The chemical problem at this site is that exposed hydrophobic side chains sit among carboxylates, polar groups and glycine-containing loops. A binder has to cover the greasy parts without burying a charge or a backbone polar group that has no partner. The target is a nuclear transport factor 2 family protein from Actinomycetes, and the binder is an antibody Fv.

Target sequence: MTAPSTGNTASTGYTPSPTDVAGVLAWFENFDALAVAKDVEAMADQAMFPLNEVSDGKAESYDRARYIAQMTSELGGSEQVDMVSVRTPTFLNENLVFVVTDATITVGDSSQQVRYGDLLVKCAGDWKFQTMVQGGWTDF

Starting Fv: VH: QVQLQQSGAELARPGASVKLSCKASGYSFRFLQIQWLKQRPGQGLEWIGAIDFKFGITKFTQKFKDKATLTADKSSTTAYMQLSSLASEDSAVYYCARMQVFFPELEYWGQGTTLTVSS VL: QAVVTQESALTTSPGETVTLTCRSSTGAVTTSNKANWVQEKPDHLFTGLIGGTSKRAPGVPARFSGSLIGDKAALIITGAQTEDEAIYFCALKYDNVSVFGGGTKLTVL

A model of the two together, with the target as the first chain:
């Protein structure tokens, strides 16, 4: 008997295998390691370009050069930043997965919890970022 | 070392507009926020508002909502404040500060920009 | 808009403990007001000392601490030094808007 699925897959939808889910989570483990290493070139290799960023009332597209420049700036501070993430994949089909990330970001003794999403697309057997969905983190 | 470099002194006429800049030299953290403050001679600090670089979201003290416009350029890590309809009470030193509400450990201040509004 | 009130001036001596306070016109100060303390020295040299009520900024000497005392936020300088002579500003947050007090001139004699 099949395990219970989420409501989104109950009638006609795609139900991912445990291997499909594990593959997406492993992809994020690799991406996180690249970010910790600040290997922005290798991080860019994990994206499909044009890469979209969607936020609160705003959308932008990036080519590879812009992504590298922005990630270099965003990761380039001297501060020790630790990020612990929990990911929940929702497959739209075998080639499209939307992943919600719940993360705790720690700088020194201070921390914040954030939530964001990513659309991954399968390209020639490999997952790539295509759309980042980030917003609502602002607290002044 | 992280520093905030502000644009140079400005002289303006009443009714004009001016655009001040604040560049984060070196590096910035993904959640960079720039806050703007005003200090008139012999007076304390007034908080004008803040901008989030990542999303461009802004917040203002009510007094400055129609006076100030905040923008940010992520590629150059530069924040801008435009002050409109200038009057003599706008003559002040304006500061930007890099402040993270959740990470007060990241606070840095710019050197200030003097604005003089005179006829 | 809320009004944030600080002592206009305080005098202390080297080695003494001095407490600067920060009062809100809206009621008791709580951790949700995320009190922020900033030092101004001559030539407009601003240094962040304390954020989020009690979190010391990197490089700030341990003699500086922040807390809530009664209905107010407080900056406590334990063992004041002559270089601590400065103006100290408090800011309190209300719905993502910061409101600064008038500043306290601390004299160390």
């Amino acid at each position: 008997m099949t395990a219970p699925s989420t409501g989104n897959t109950a009638s006609t939808g795609y139900t991912p295998s445990p291997t499909d889910v594990a593959g997406v989570l492993a992809w994020f483990e690799n991406f996180d390691a690249l970010a910790v290493a600040k290997d922005v070139e290798a991080m860019a290799d994990q994206a499909m370009f044009p890469l979209n960023e969607v936020s609160d009332g705003k959308a932008e597209s990036y080519d590879r050069a812009r992504y590298i420049a922005q990630m270099t700036s965003e990761l380039g501070g001297s501060e020790q930043v630790d990020m612990v993430s929990v990911r929940t994949p929702t497959f739209l089909n075998e080639n499209l997965v939307f992943v919600v990330t719940d993360a705790t970001i720690t700088v020194g003794d201070s921390s914040q919890q954030v939530r964001y999403g990513d659309l991954l697309v399968k390209c020639a057997g490999d997952w790539k970022f295509q759309t980042m969905v980030q917003g609502g983190w602002t607290d002044f | 070392q992280v520093q905030l470099q502000q644009s140079g002194a400005e002289l303006a006429r009443p009714g004009a507009s001016v655009k001040l800049s604040c560049k984060a030299s070196g590096y910035s953290f993904r959640f960079l926020q720039i806050q703007w403050l005003k200090q008139r001679p012999g007076q304390g600090l007034e908080w004008i508002g803040a901008i989030d670089f990542k999303f461009g979201i802004t917040k203002f003290t009510q007094k400055f909502k129609d006076k100030a416009t905040l923008t940010a350029d992520k590629s150059s890590t530069t924040a801008y404040m435009q002050l409109s309809s200038l009057a003599s009470e706008d003559s002040a030193v304006y500061y930007c500060a890099r402040m993270q509400v959740f990470f007060p450990e990241l606070e840095y201040w710019g050197q200030g920009t003097t604005l003089t509004v005179s006829s | 808009q809320a009004v944030v009130t600080q002592e206009s001036a305080l005098t202390t001596s080297p080695g003494e403990t001095v407490t600067l306070t920060c009062r809100s016109s809206t009621g008791a100060v709580t951790t949700s007001n995320k009190a922020n303390w900033v030092q101004e020295k001559p030539d407009h040299l601003f240094t962040g000392l304390i954020g989020g009520t009690s979190k010391r900024a990197p490089g700030v000497p341990a003699r500086f601490s922040g807390s809530l005392i009664g209905d107010k936020a407080a900056l406590i300088i334990t063992g004041a030094q002559t270089e601590d002579e400065a103006i100290y500003f408090c800011a309190l947050k209300y719905d993502n808007v910061s409101v600064f007090g008038g500043g306290t001139k601390l004299t160390v004699l």

All effects on binding are estimated from modeled structures, and neither has been checked by experiment. H: and L: mark the antibody's heavy and light chains, and unprefixed residues belong to the target. Numbering runs sequentially along each chain and follows no antibody scheme. Each mutant is built on and compared with the template, meaning the best design so far.

H:F55D+H:E105R+L:K55Y+L:N96Y is predicted to be an affinity-reducing change. In the template, H:F55 in CDR-H2 lies against S55, Q134, G135 and W137, and H:E105 hydrogen-bonds to S110. L:N96 bonds to the F140 backbone, while L:K55 only grazes D109 and S110. The mutant cannot be placed reliably, so there are no new contacts to read. Putting a carboxylate where a ring meets W137 is a plausible cost, but nothing isolates it.

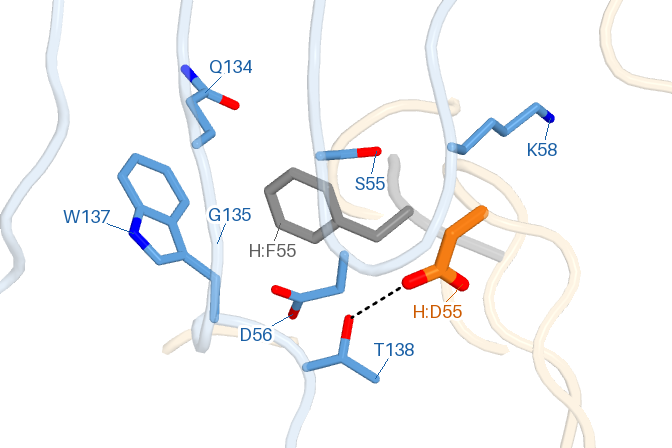
H:F55D near S55, Q134 and W137, with the old side chain gray, the new one orange and target residues blue, as in all the close-ups. Dashes in these pictures mark polar contacts in a single prediction; the text goes by what most predictions agree on, which may be fewer bonds.

Predicted binding by H:Y27T+H:F102Y surpasses that of the template. In CDR-H3, H:F102 rests on Q112, whereas the tyrosine also reaches I105 and V114 and hydrogen-bonds to Q134 and the G135 backbone. A ring tipped with a hydroxyl seems well suited to this hydrophobic patch with its polar rim. In CDR-H1, H:Y27 only brushes G77, while the smaller threonine bonds to E79. Either mutation could contribute, and both go into the template.

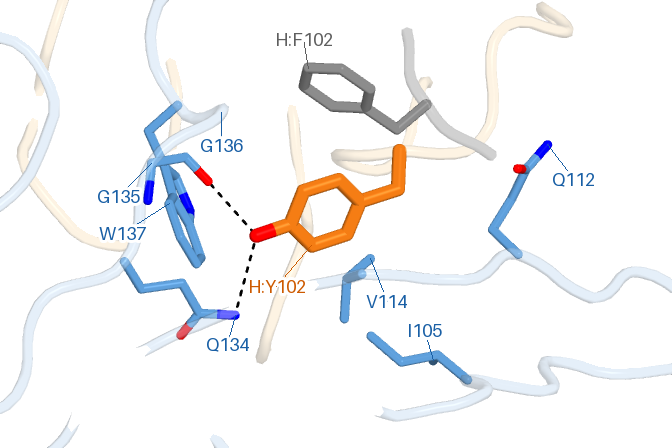
H:F102Y among I105, Q112, V114, Q134 and G135, with the old binder superimposed on the new pose.

H:I57Q+H:V101T is probably a worse binder, going by the model. H:I57 in CDR-H2 spans K58, W137, T138 and F140, and glutamine trades that spread for contact with G136 and hydrogen bonds to T138. H:V101 in CDR-H3 sits against G136 and W137, but the threonine hardly reaches the target. The pose shifts, and H:F31 loses I105 and W137. The new hydrogen bonds apparently do not repay the lost packing, and the template stays.

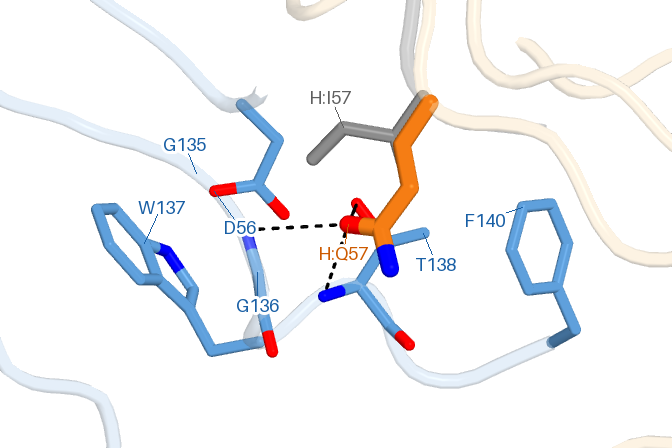
H:I57Q beside G136, W137, T138 and F140, with the old binder overlaid on the new pose.

Incorporating H:T27Y+H:F29I+H:F55G+H:Y102F is expected to reduce affinity. The two reversions give up the hydrogen bonds to E79, Q134 and G135. In CDR-H1, H:I29 keeps the phenylalanine's contacts with S73 and E74 but misses G76 and G77. Glycine at H:55 removes a ring that covers E53, S55, K58, E60 and W137. Every mutated position loses something, so the blame cannot be assigned.

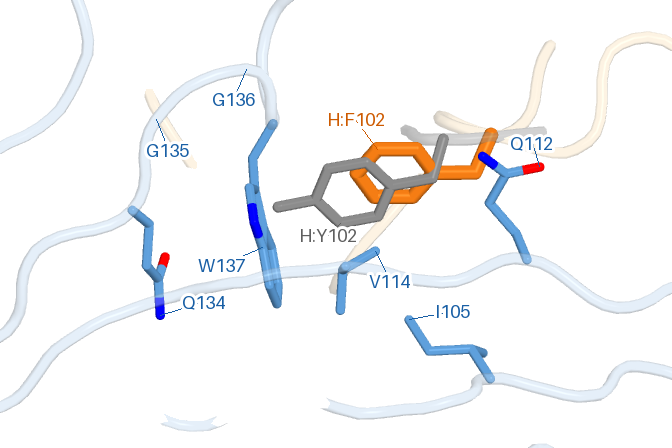
H:Y102F with Q112, V114, Q134, G135 and W137.

The modeled grip of H:T27Y+H:L106F is far looser than the template's, and no dependable pose emerges. The threonine that bonds to E79 is removed, while H:L106 in CDR-H3 has no persistent target contact to lose. A bulkier residue there might disturb the loop, but the contacts do not explain so large a drop.

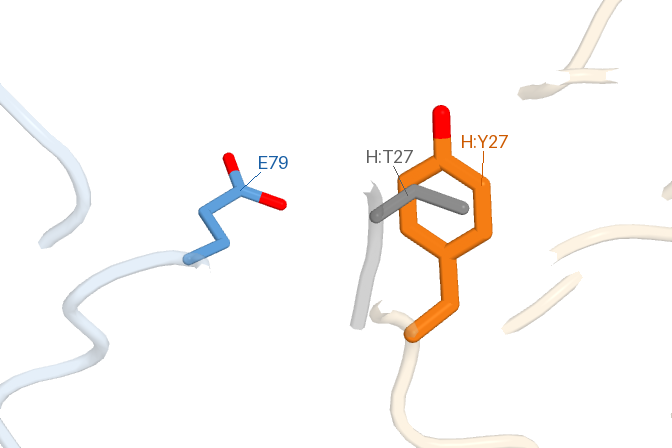
H:T27Y next to E79.

In the modeled complex, H:I51T+H:Y102F is an affinity-reducing change. Position H:51 in CDR-H2 only skims F140 with either side chain. H:F102 still meets I105 and Q112, but loses V114 and the bonds to Q134 and G135. That points toward the tyrosine hydroxyl, although a polar residue at H:51 could also unsettle CDR-H2, where H:F55 loses its backbone bond to K58.

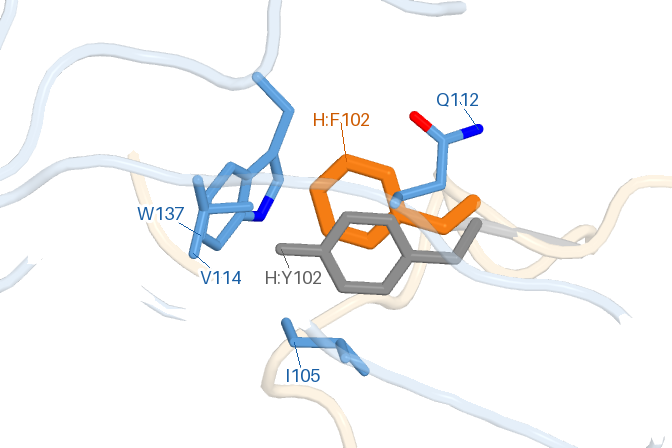
H:Y102F near I105, Q112, V114 and W137, with the old binder superimposed on the new pose.

Predicted binding by H:T58R+H:F103Y+L:K55R+L:K93T trails far behind the template's. H:T58 is marginal to the interface, but the other positions are well engaged. H:F103 in CDR-H3 lies across I105, V107 and S110 through Q112. L:K55 in CDR-L2 bonds to S110 and the S111 backbone, and L:K93 in CDR-L3 holds F140 by packing and a bond to its backbone. Threonine is probably too short for that last job, but without a trustworthy pose the cause stays open.

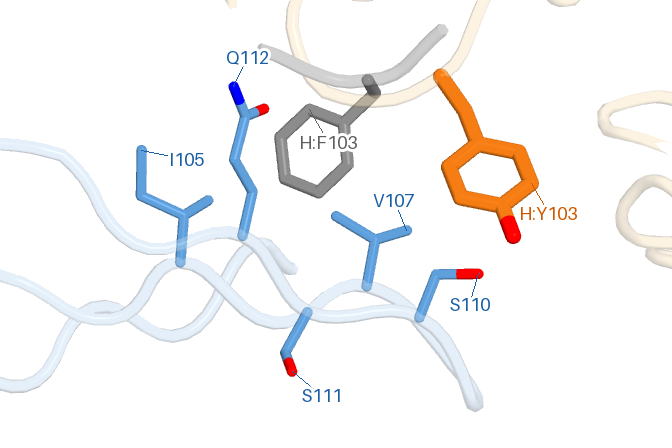
H:F103Y with I105, V107, S110, S111 and Q112.

H:F29R+H:V101Y models as a probably worse binder. Of the S73, E74, G76 and G77 surface under H:F29, arginine retains only S73, so a nearby glutamate does not guarantee a salt bridge. H:Y101 bonds to the G136 backbone and reaches D139, but gives up valine's contact with W137. H:D52 and H:I57 also lose W137, and H:Y102 loses its bond to G135, which suggests that the larger ring displaces its neighbors.

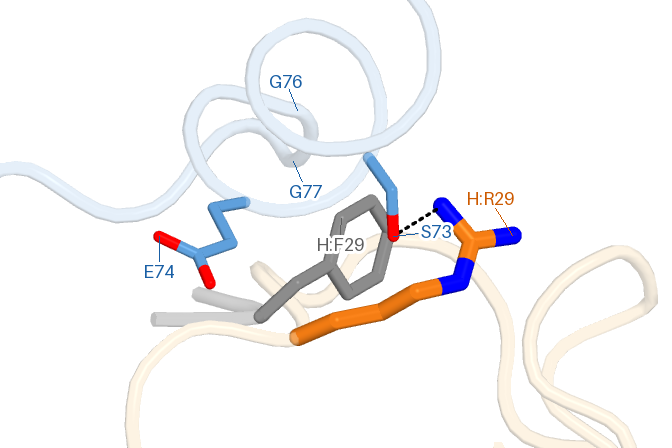
H:F29R alongside S73, E74, G76 and G77.

Incorporating H:F31L+L:K93H is predicted to reduce affinity sharply. H:F31 in CDR-H1 touches both I105 and W137, whereas leucine makes no lasting contact. Histidine at L:93 loses the lysine's bond to the F140 backbone and scarcely reaches that residue. Both swaps look mild on paper, yet each seems to lack the reach or shape its position needs.

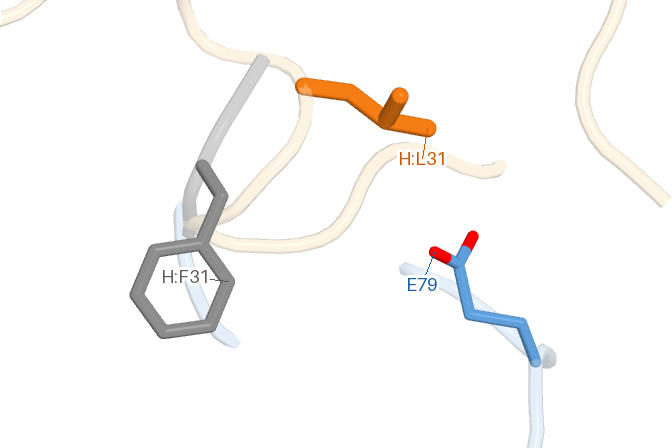
H:F31L with E79 shown and the old binder overlaid on the new pose.

The computed grip of H:G26K+H:Q100L is tighter than the template's. H:Q100 in CDR-H3 only brushes E79 and V107, while leucine settles against V107, a sensible pairing of aliphatic side chains. H:K26 in CDR-H1 stays as peripheral to S78 and E79 as the glycine, with no salt bridge. Elsewhere L:K55 gains Q112, while the H:T27 bond to E79 and the L:K34 salt bridge to D139 disappear, so neither looks essential. The leucine offers the more visible explanation, though it is not tested alone. Both mutations are carried forward.

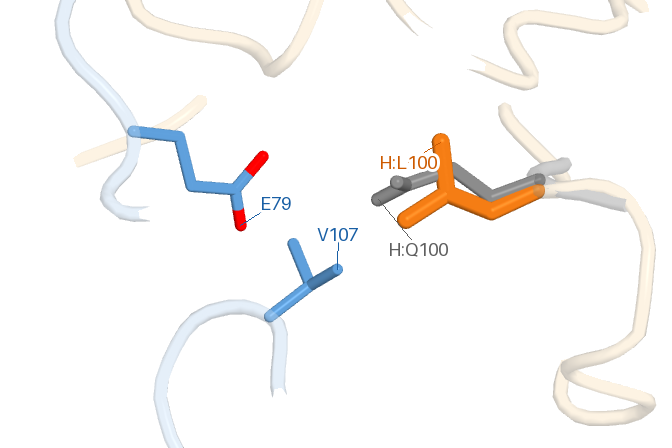
H:Q100L with E79 and V107.

H:R30F+H:I51T+H:D52S+H:Y102H is a strongly affinity-reducing change in the model. Positions H:30 and H:51 make only glancing contact before and after, and H:52 switches from W137 to F140. H:H102 keeps V114 and the bonds to Q112 and G135, but loses I105 and the bond to Q134. The smaller ring seems an incomplete substitute for tyrosine, although that may not account for the whole drop.

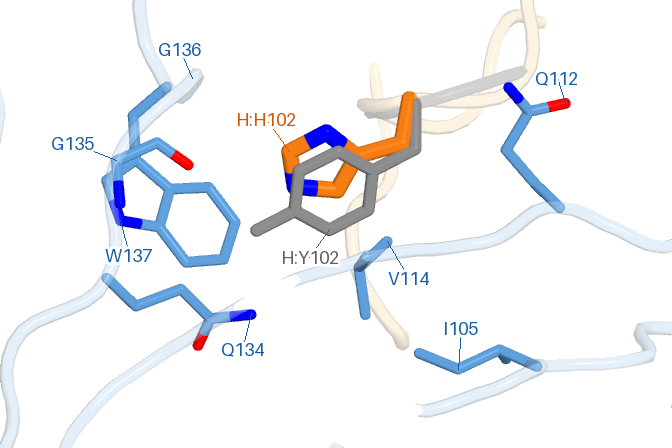
H:Y102H among I105, Q112, V114, Q134 and G135.

Binding by H:I51V+H:D52A+H:I57Q+H:V101T is expected to surpass that of the template. H:V51 remains at the fringe of F140, and alanine at H:52 lies against F140 where aspartate meets W137. H:Q57 narrows the isoleucine's contacts to T138, and H:T101 keeps W137 but not G136. H:Q33 and L:N96 gain bonds to the backbones of D139 and F140, respectively. All four mutations join the template.

Notice that H:I57Q+H:V101T loses as a pair on the earlier template. Removing a carboxylate beside the target's aromatic, acidic tail may make the difference, but H:I51V and the intervening H:G26K+H:Q100L also change the context.

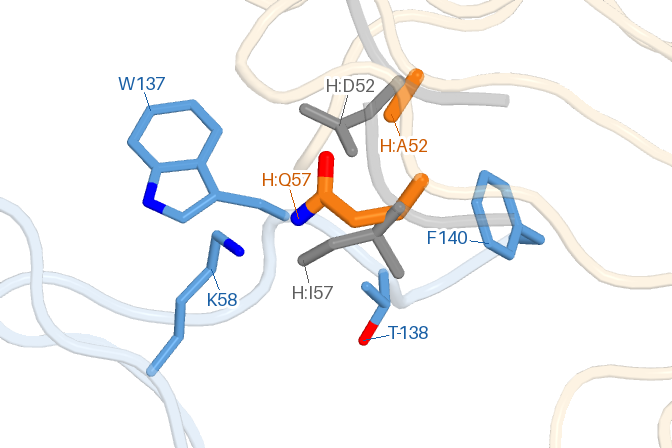
H:I57Q and H:D52A with K58, W137, T138 and F140.

H:T27R+H:R30Y+H:T101I+H:Y102F is probably a much worse binder, by prediction. Several new contacts look attractive. H:R27 forms a salt bridge with E79, which threonine only grazes. H:Y30 adds W137, and H:I101 adds G136. Against that, H:F102 loses the tyrosine's hydrogen bonds, H:30 loses its backbone bond to E74, H:S28 lets go of E79, and L:K55 no longer bonds to S110. The added packing and charge pairing apparently cannot replace that polar network.

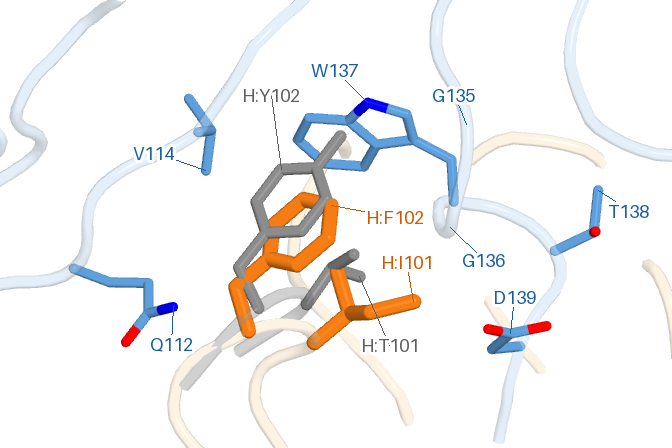
H:Y102F and H:T101I near V114, Q134, G135, G136 and W137.

Incorporating H:K26H+H:Y102R lowers the predicted affinity. Histidine gains a hydrogen bond to S78, which the lysine hardly contacts. H:R102 keeps its backbone bond to Q112 and leans on that residue, but loses V114, Q134 and G135. Arginine has donors to spare, so what is missing is probably the rigid ring that covers the patch and positions a polar tip.

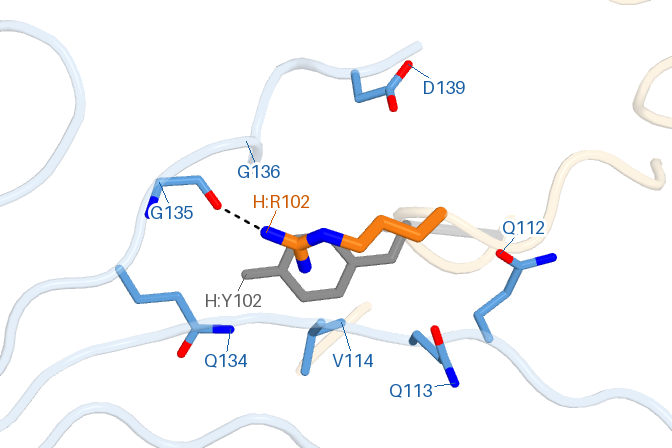
H:Y102R with Q112, V114, Q134 and G135.

The predicted grip of H:T27N+H:Y102T is much looser than the template's. Asparagine turns a glancing contact with E79 into a hydrogen bond, but neighboring H:S28 loses its own hold on E79. H:T102 retains Q112 and V114 without bonding to Q134 or G135. Its hydroxyl presumably sits too close to the backbone to stand in for tyrosine's.

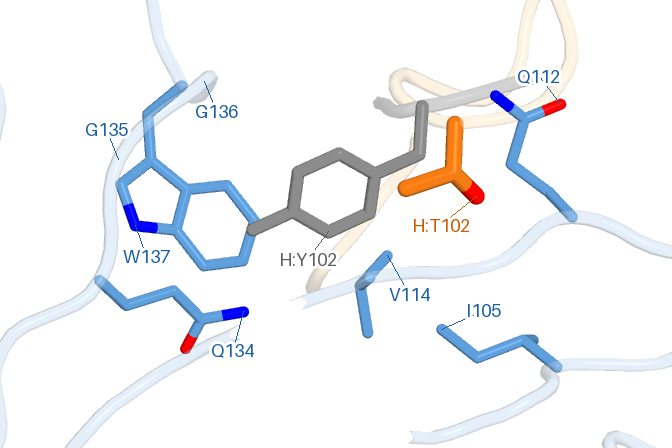
H:Y102T among Q112, V114, Q134 and G135.

The best design overall is the starting Fv with H:G26K+H:Y27T+H:I51V+H:D52A+H:I57Q+H:Q100L+H:V101T+H:F102Y. It is predicted to bind far better than the start, and its interface is modeled with confidence.

Final Fv: VH: QVQLQQSGAELARPGASVKLSCKASKTSFRFLQIQWLKQRPGQGLEWIGAVAFKFGQTKFTQKFKDKATLTADKSSTTAYMQLSSLASEDSAVYYCARMLTYFPELEYWGQGTTLTVSS VL: QAVVTQESALTTSPGETVTLTCRSSTGAVTTSNKANWVQEKPDHLFTGLIGGTSKRAPGVPARFSGSLIGDKAALIITGAQTEDEAIYFCALKYDNVSVFGGGTKLTVL

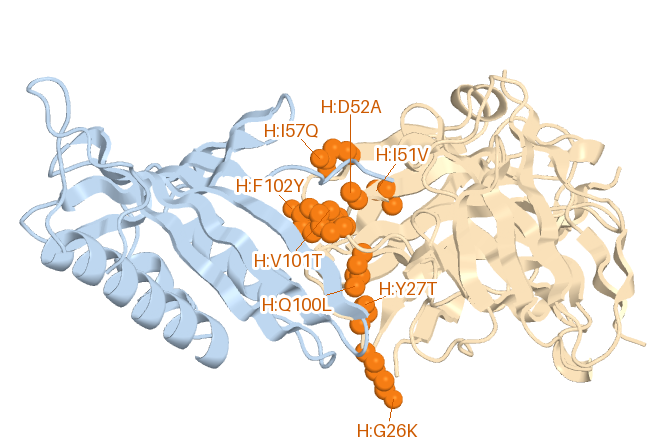
The whole final complex, with the target pale blue, the binder pale orange and side chains that differ from the start as orange spheres.

For this target, the predictions most consistently favor tyrosine at H:102, with its ring against V114 and hydrogen bonds to Q134 and G135. Every mutant that replaces it fares worse, though each carries other mutations too. Around it, they favor hydrophobic cover for I105, V107 and W137 from H:F31, H:L100 and H:F103. Further rings lie along the S73 to G77 stretch (H:F29) and across E53, K58 and E60 (H:F55).

At the target's tail, the favored arrangement puts small nonpolar H:A50 and H:A52 against F140, while H:Q33, L:K93 and L:N96 bond to the backbone. H:K54 pairs with E53 and E74, and H:R98 with E79, but additional positive charge brings no dependable gain. The predictions argue against shrinking the contacting aromatics, shortening L:K93, crowding H:101, or buying a new polar contact at the expense of established ones. Glutamine at H:57 and threonine at H:101 are favored only in the context of the accompanying mutations.